Interviewer: The target is PTS family cellobiose porter component IIA, from the Terrabacteria group: MDGLELVAFQIISSVGTARSCYIEAIQEAKNGNFDTAHSLIKEGEENYVTGHHAHAELIQKEANEENIPFSLILMHAEDQLMSAEAFKIIAEEFIEIHQQLQQ

The starting binder is a 122-residue nanobody, numbered sequentially along its chain: EVQLVESGGGLVQPGGSLRLSCAASGFTGDFISEAWYRQAPGKGRELVAGILEDWFAAYADSVKGRFTISRDNAKNTLYLQMNSLRPEDTAVYYCAALAGRYTSSKTRNSYWGQGTLVTVSS

Folding the sequences together gives this model.
């Protein structure tokens, strides 16, 4: 596995891409493009899983008693994971709302 | 429309150097993250180096000490300085950028260039 700085970068970038997909899904839903919105949720999930897997490798190292030093960039990566998860929930709710408005 | 255009690839001998450039156009804000990826024939795309907002850089172990990622904000251009090149560095190199403000209602902001070929061979 690459160094901790690259892992942090990978997490931040992957979940940032996921969050971008989720926010774009809201915009597509506002325009009535629900198939596209759902496809963007799926794309976001794929990117989120990539970031989560990189994070899980760090957890496995710590469980194997390797020394994983604390750093602010790793804490930032953690807060970006949580942010992307929140935006998924928000995007799914907005897709549902806009579907109801078109009924 | 945001466009990323790579340049600077070419044929070089082992031990040589190249500098790749990635010029961004159609974007007036700051990128959150930028990176160089590479894809060798028959292999998956791999992250080579990444930079967050021009102050935090990270590198794959295979290139650490040989490659340097940097950004010129005035030119809106990302660079990858590649020194001590090896045949295993042969690949198509892609730049990627994540742009956007999380409060913006315009949201698809992950961008890729079309790639530039680097060949390291005698």
């Amino acid at each position: 596995m690459d160094g901790l700085e690259l892992v942090a970068f990978q997490i931040i970038s992957s979940v940032g891409t996921a969050r971008s997909c989720y926010i774009e899904a809201i915009q597509e839903a506002k325009n009535g493009n629900f198939d596209t919105a759902h496809s963007l949720i799926k794309e976001g999930e794929e990117n989120y899983v990539t970031g989560h897997h990189a994070h899980a490798e760090l957890i496995q190292k710590e469980a194997n008693e390797e020394n994983i030093p604390f750093s602010l960039i790793l804490m930032h990566a953690e807060d970006q994971l949580m942010s992307a998860e929140a935006f998924k929930i928000i995007a799914e709710e907005f897709i549902e709302i806009h579907q109801q408005l078109q009924q | 429309e945001v466009q990323l255009v790579e340049s600077g690839g070419g044929l070089v001998q082992p031990g040589g150097s190249l500098r790749l450039s990635c010029a961004a156009s159609g974007f007036t804000g700051d990128f959150i993250s930028e990176a160089w990826y590479r894809q060798a024939p028959g292999k998956g795309r791999e992250l080579v180096a990444g930079i967050l907002e021009d102050w935090f850089a990270a590198y794959a172990d295979s290139v650490k000490g040989r490659f340097t990622i940097s950004r010129d904000n005035a030119k809106n251009t990302l660079y990858l300085q590649m020194n001590s090149l090896r045949p295993e560095d042969t690949a198509v190199y892609y730049c990627a950028a994540l742009a956007g403000r999380y409060t913006s209602s315009k949201t698809r902001n992950s961008y890729w260039g079309q790639g530039t070929l680097v060949t390291v061979s005698s």

How does it sit?

Designer: It lies against a mostly helical surface. The binder's Ser33, Ala35, Leu47 and Leu52 gather around target Phe9. In CDR2, Phe56 rests on target Glu5 and Ile73, while CDR3 reaches target Gly16, Ser20 and Glu24. These structures and every effect on binding are computed rather than measured, reflecting how a structure prediction model rates the interface. Each variant is compared with the parent, the best design so far.

Interviewer: What does F56N do in CDR2?

Designer: It is inferior by the score. Phe56 lays a broad ring against target Glu5 and Ile73, and with asparagine there is no reliable predicted pose. A small polar amide probably cannot replace that packing surface.

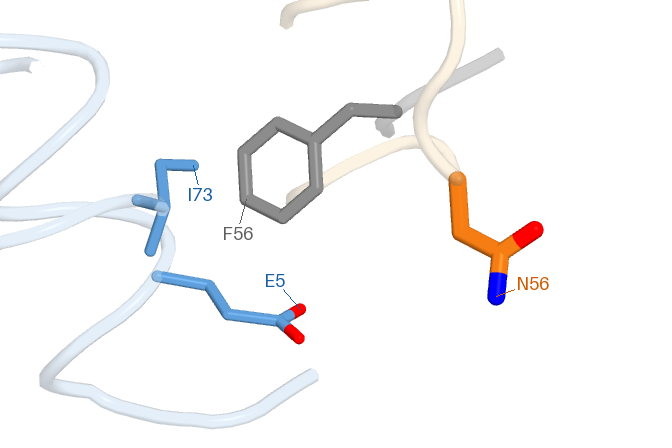
F56N is shown by target Glu5 and Ile73, with the old side chain gray, the new one orange and target residues blue. Here and below, any dashes link polar atoms that lie close in one sampled model; the text counts only contacts that most of the models share.

Interviewer: And G50S in CDR2 together with R108Y in CDR3?

Designer: By the score, that pair is far inferior. In the parent, Gly50 grazes target Phe9, and Arg108 grazes target Glu24 and Glu43. The variant cannot be placed with confidence, and the effects of the two edits cannot be separated.

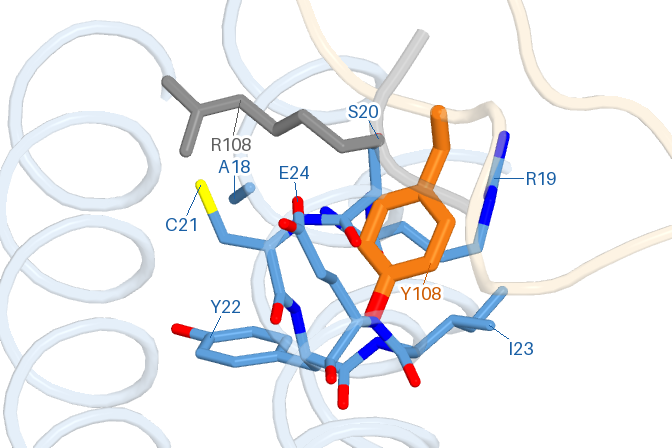
R108Y is overlaid on the parent's pose beside target residues Ala18 through Glu24.

Interviewer: What about S105H in CDR3?

Designer: It is level with the parent by the score and is not kept. Neither serine nor histidine makes a lasting target contact here, which may explain the indifference.

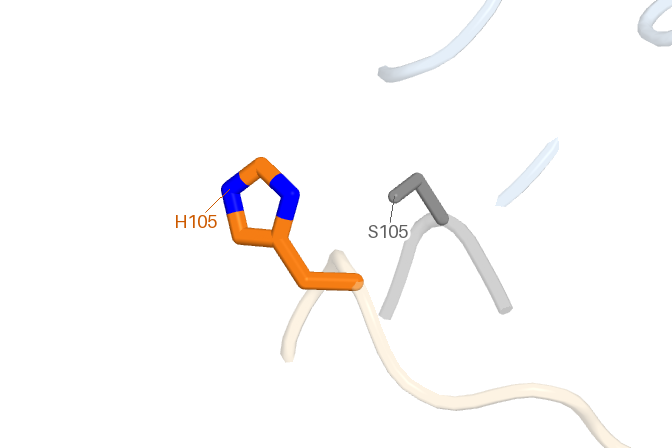
S105H is shown with the parent overlaid on the variant's pose and no target residue close enough to draw.

Interviewer: How does A58H fare in CDR2?

Designer: The variant is far inferior by the score. Ala58 tucks its methyl group against target Glu5 and Leu6, whereas histidine yields no dependable pose. The likely reason is too little room for a ring.

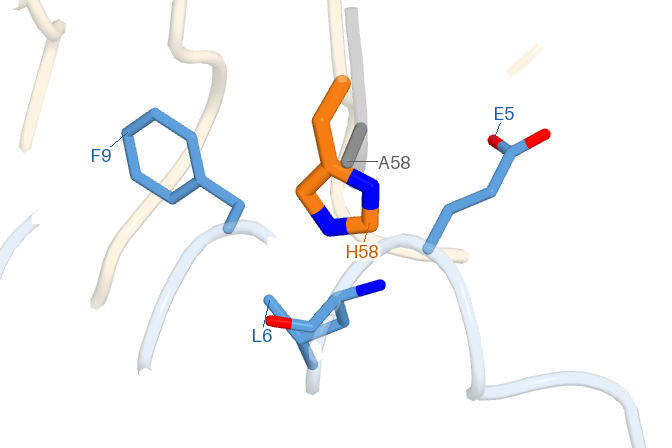
A58H is shown with target Glu5, Leu6 and Phe9.

Interviewer: What happens with G50V alone?

Designer: It comes out far inferior by the score. Gly50 lies just within reach of target Phe9, and valine leaves the pose uncertain. Glycine has no side chain, so a branched one may take up space that the target's ring needs.

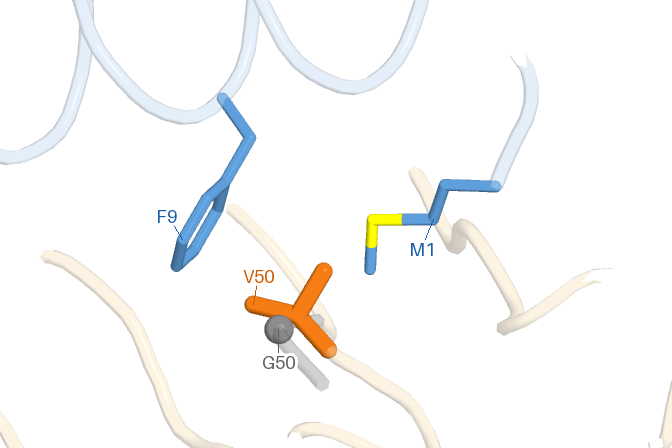
G50V appears beside target Met1 and Phe9.

Interviewer: And A58R with R108Q?

Designer: Together they are far inferior by the score. Ala58's fit against target Glu5 and Leu6 and Arg108's glancing contacts give way to an unresolved pose. Crowding at binder position 58 would agree with the histidine result, though R108Q may contribute.

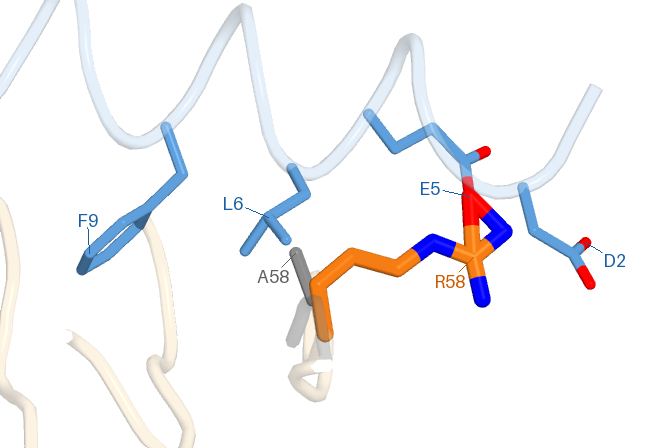
A58R is shown among target Asp2, Glu5, Leu6 and Phe9.

Interviewer: What does R101Q do in CDR3?

Designer: The score is about unchanged, so the starting design remains the parent. Arg101 has no stable target partner in this design, and glutamine only brushes target Ile23. Little is lost or gained.

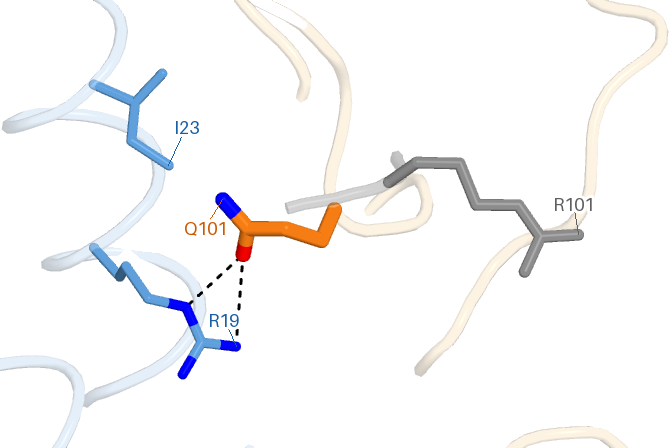
R101Q appears with target Arg19 and Ile23.

Interviewer: What about L98R, also in CDR3?

Designer: It is far superior by the score and becomes the parent. Leu98 rests against target Gly16. Arginine instead hydrogen-bonds to target Ser13, Thr17 and Asn47 and lies along Ser13 and Ser14. Binder Ser33 also gains packing against target Ser13. A long side chain tipped with several hydrogen-bond donors seems well suited to this cluster of hydroxyl and amide groups.

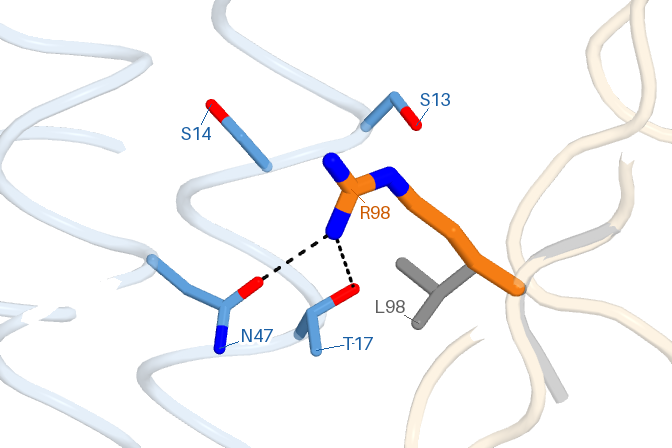
L98R is shown by target Ser13, Ser14, Thr17 and Asn47, with the earlier binder overlaid on the new pose.

Interviewer: How do Y59V in CDR2 and G100S in CDR3 fare together?

Designer: The pair is superior by the score, and both edits carry forward. Before and after, binder position 59 only skims target Leu6, and position 100 only skims target Ser20. Binder Asp61 gains a hydrogen bond to the backbone of target Gly3, which may help, but neither edit can be credited alone.

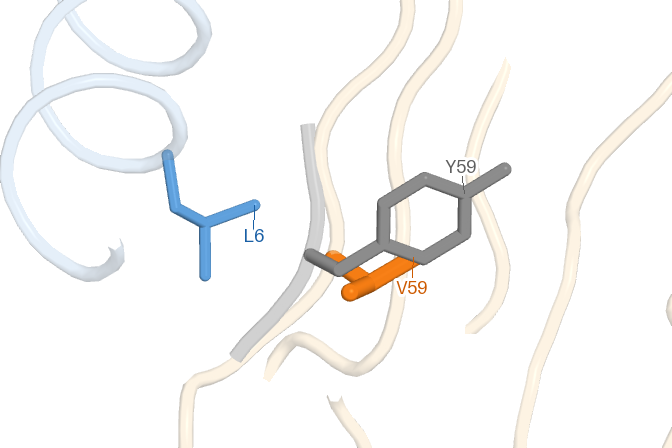
Y59V is shown beside target Leu6.

Interviewer: What does R98L do on this parent?

Designer: By the score it is far inferior. Leucine keeps packing against target Ser13 but cannot make arginine's hydrogen bonds. Binder Ile32 and Ser33 also lose packing, while binder Ser100 and Tyr102 gain hydrogen bonds to target Ser20. Those gains apparently cannot replace the arginine network.

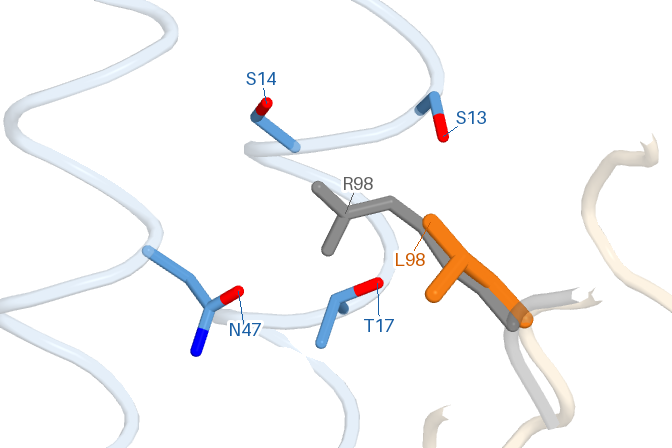
R98L appears with target Ser13, Ser14, Thr17 and Asn47.

Interviewer: And R101H?

Designer: This variant is superior by the score and is the new parent. By now Arg101 engages the target, with a backbone hydrogen bond to Ser20 and salt bridges to Glu24 and Glu43. Histidine gives up the bridges, keeps the backbone bond, adds a side-chain bond to target Ser20, and sits against target Ile23 and Glu24. Binder Lys106 now pairs with target Glu24, though binder Ser33 loses some packing. A compact polar ring may fit this helix more closely, with lysine supplying the charge.

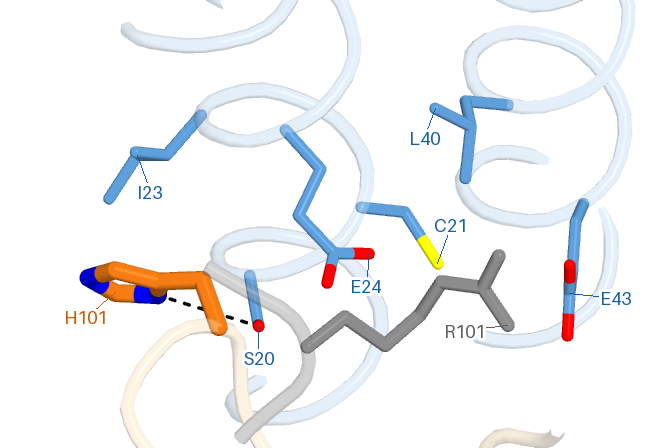
R101H is shown near target Ser20, Ile23, Glu24 and Glu43.

Interviewer: What about I32Q in CDR1?

Designer: It is inferior by the score. Ile32 covers target Gly16 and Thr17, while glutamine retains only Gly16. Binder Asn109 also loses its packing on target Thr17, and binder His101 shifts its packing from target Glu24 to Ser20. The branched hydrophobic side chain probably seats this region better.

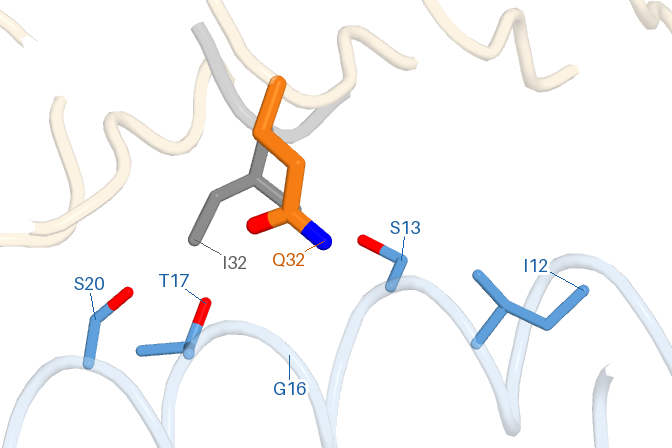
I32Q is shown with target Ile12, Ser13, Gly16, Thr17 and Ser20.

Interviewer: How does S33T in CDR1 fare with R98K?

Designer: That combination is far inferior by the score. Threonine lies against target Phe9 and Ser13 but lacks serine's hydrogen bond to Ser13. Lysine hardly reaches target Ser13 and Thr17 and makes none of arginine's hydrogen bonds, and other CDR3 contacts fall away. Positive charge alone seems unable to preserve the network, although either edit could drive the decline.

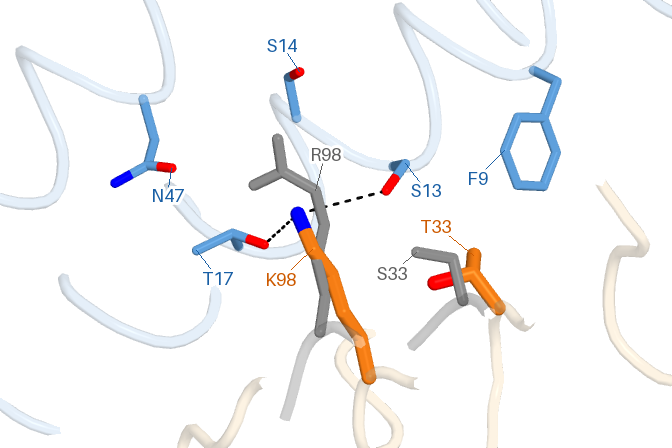
R98K and S33T appear with target Phe9, Ser13, Ser14, Thr17 and Asn47.

Interviewer: What does F56V do?

Designer: It ranks far inferior by the score. In this parent Phe56 spans target Glu5, Phe9 and Ile73, but valine reaches only Ile73. Binder Trp55 loses its contact with target Ile73, and binder His101 loses a hydrogen bond to target Ser20. Taken with F56N, this suggests the ring's reach matters, beyond simple hydrophobicity.

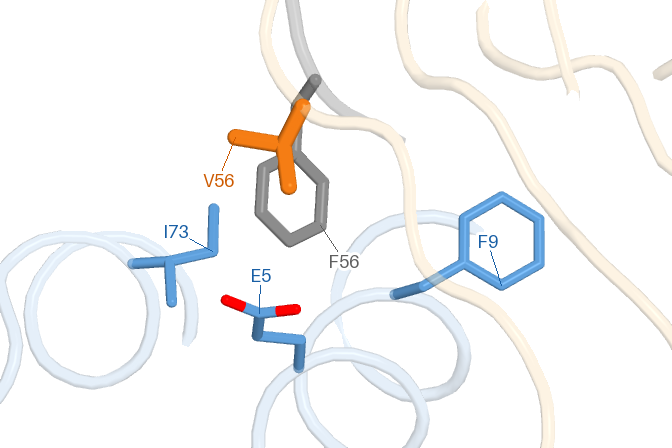
F56V is shown with target Glu5, Phe9 and Ile73.

Interviewer: And L52M in CDR2?

Designer: It roughly ties by the score, so leucine stays. Methionine keeps leucine's packing against target Phe9 and Ile12 and adds target Ser13, while binder Arg98 loses its hydrogen bond to that serine. A flexible hydrophobic chain of similar size appears to be tolerated.

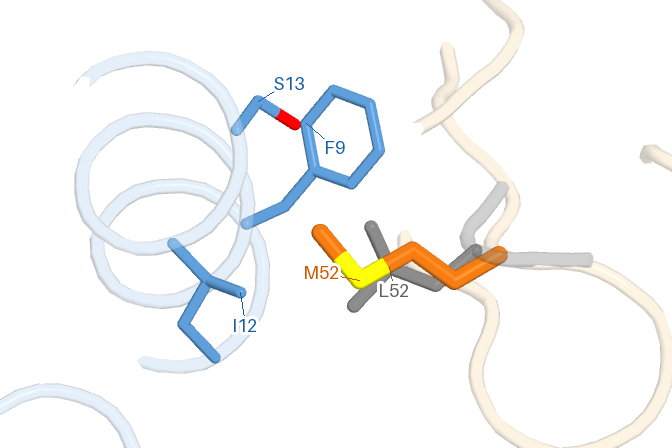
L52M appears beside target Phe9, Ile12 and Ser13.

Interviewer: What happens with R98Q?

Designer: The result is inferior by the score. Glutamine only brushes target Ser13 and Thr17, without arginine's hydrogen bonds. Binder His101 and Lys106 lose contacts, while binder Ser33, Ser100 and Tyr102 gain some. Glutamine is polar, but probably too short to bridge this patch.

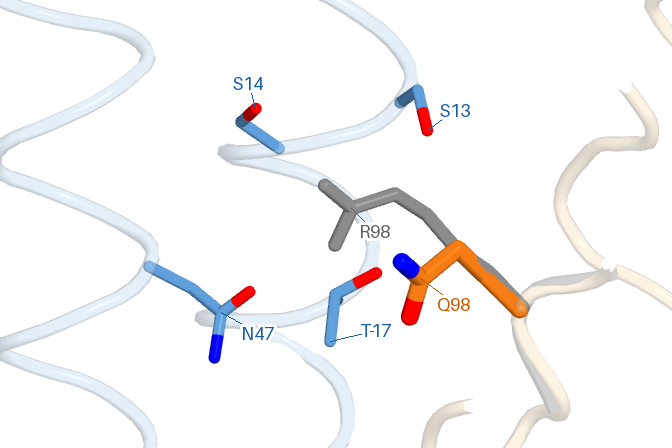
R98Q is shown with target Ser13, Ser14, Thr17 and Asn47.

Interviewer: And G50V combined with R98N?

Designer: By the score, they are far inferior. The parent has Gly50 lightly touching target Leu6 and Phe9 and Arg98 making its hydrogen bonds, but the variant has no trustworthy pose. G50V is damaging alone on the starting design, so asparagine's share is unclear.

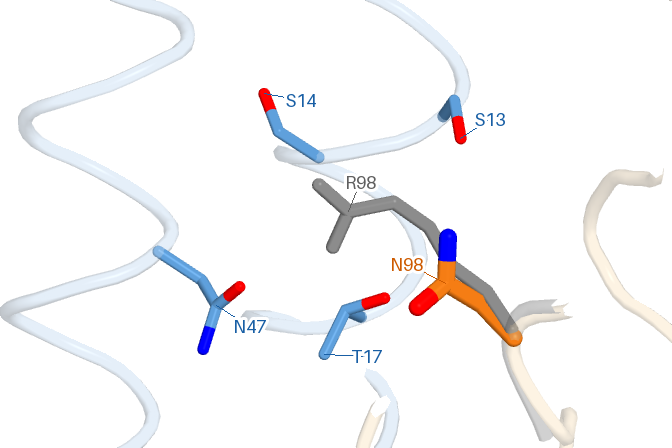
R98N is overlaid on the parent's pose near target Ser13, Ser14, Thr17 and Asn47.

Interviewer: What about I51M in CDR2?

Designer: It is far inferior by the score. Both residues merely graze target Phe9, so their own contacts do not explain it. Elsewhere, binder His101 loses its side-chain bond to target Ser20 and its packing on target Ile23, and the binder's Lys106 salt bridge disappears. Isoleucine may support the binder's shape from within.

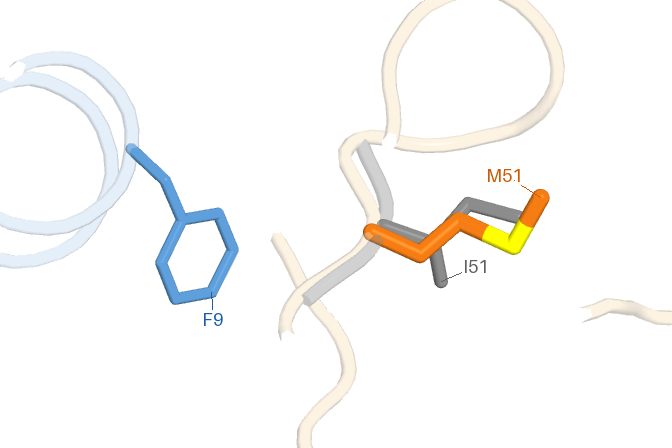
I51M is shown beside target Phe9.

Interviewer: How does L52Y fare?

Designer: That variant is far inferior by the score. Tyrosine keeps leucine's contacts with target Phe9 and Ile12 and reaches target His76, but the pose shifts. Binder Trp55 leaves that histidine, binder Ile32 leaves target Gly16, and binder His101 loses its backbone bond to target Ser20. Since methionine is tolerated, the bulky, rigid ring is the likely cause.

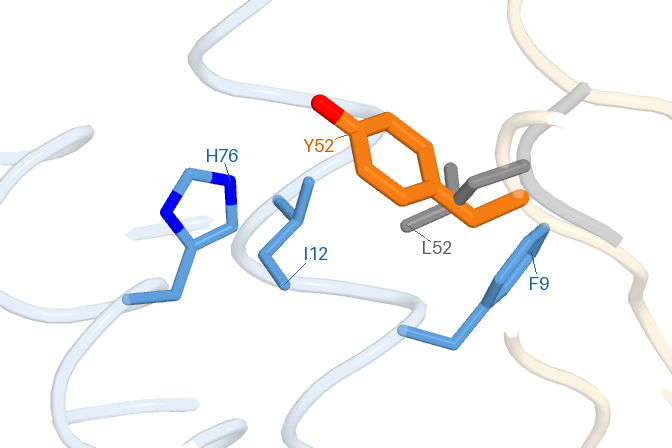
L52Y appears with target Phe9, Ile12 and His76.

Interviewer: Which design is best overall?

Designer: The one carrying Y59V, L98R, G100S and R101H. It is far superior to the start by the score, and its predicted interface is confident. Its sequence is: EVQLVESGGGLVQPGGSLRLSCAASGFTGDFISEAWYRQAPGKGRELVAGILEDWFAAVADSVKGRFTISRDNAKNTLYLQMNSLRPEDTAVYYCAARASHYTSSKTRNSYWGQGTLVTVSS

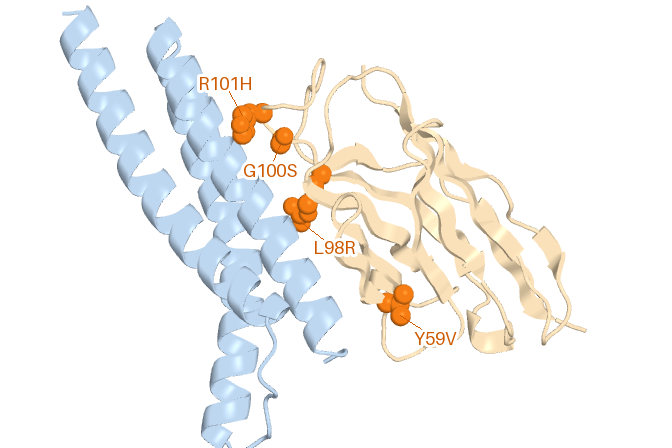
The whole final complex is shown with the target pale blue, the binder pale orange and side chains that differ from the start as orange spheres.

Interviewer: What does this target want from a binder?

Designer: The predictions favor close packing around target Phe9, supplied by binder Ser33, Ala35, Leu47, Leu52 and Phe56, with Trp55 alongside on target Ile73 and His76. On the binder, they prefer an aromatic ring at 56, leucine or methionine at 52, and very small residues at 50 and 58.

Farther along the target's helix, they favor well-placed hydrogen bonds. Binder Arg98 links target Ser13, Thr17 and Asn47, and binder His101 bonds to target Ser20 while resting on Ile23 and Glu24. Binder Lys106 pairs with target Glu24, and the hydrophobic binder Ile32 covers target Gly16 and Thr17.

For predicted binding, the binder edits to avoid are added bulk at 50 or 58, tyrosine at 52, smaller side chains at 56, glutamine at 32 and shorter substitutes for Arg98. The predictions also favor keeping binder Ile51, which shows that a residue can matter while making almost no contact with the target.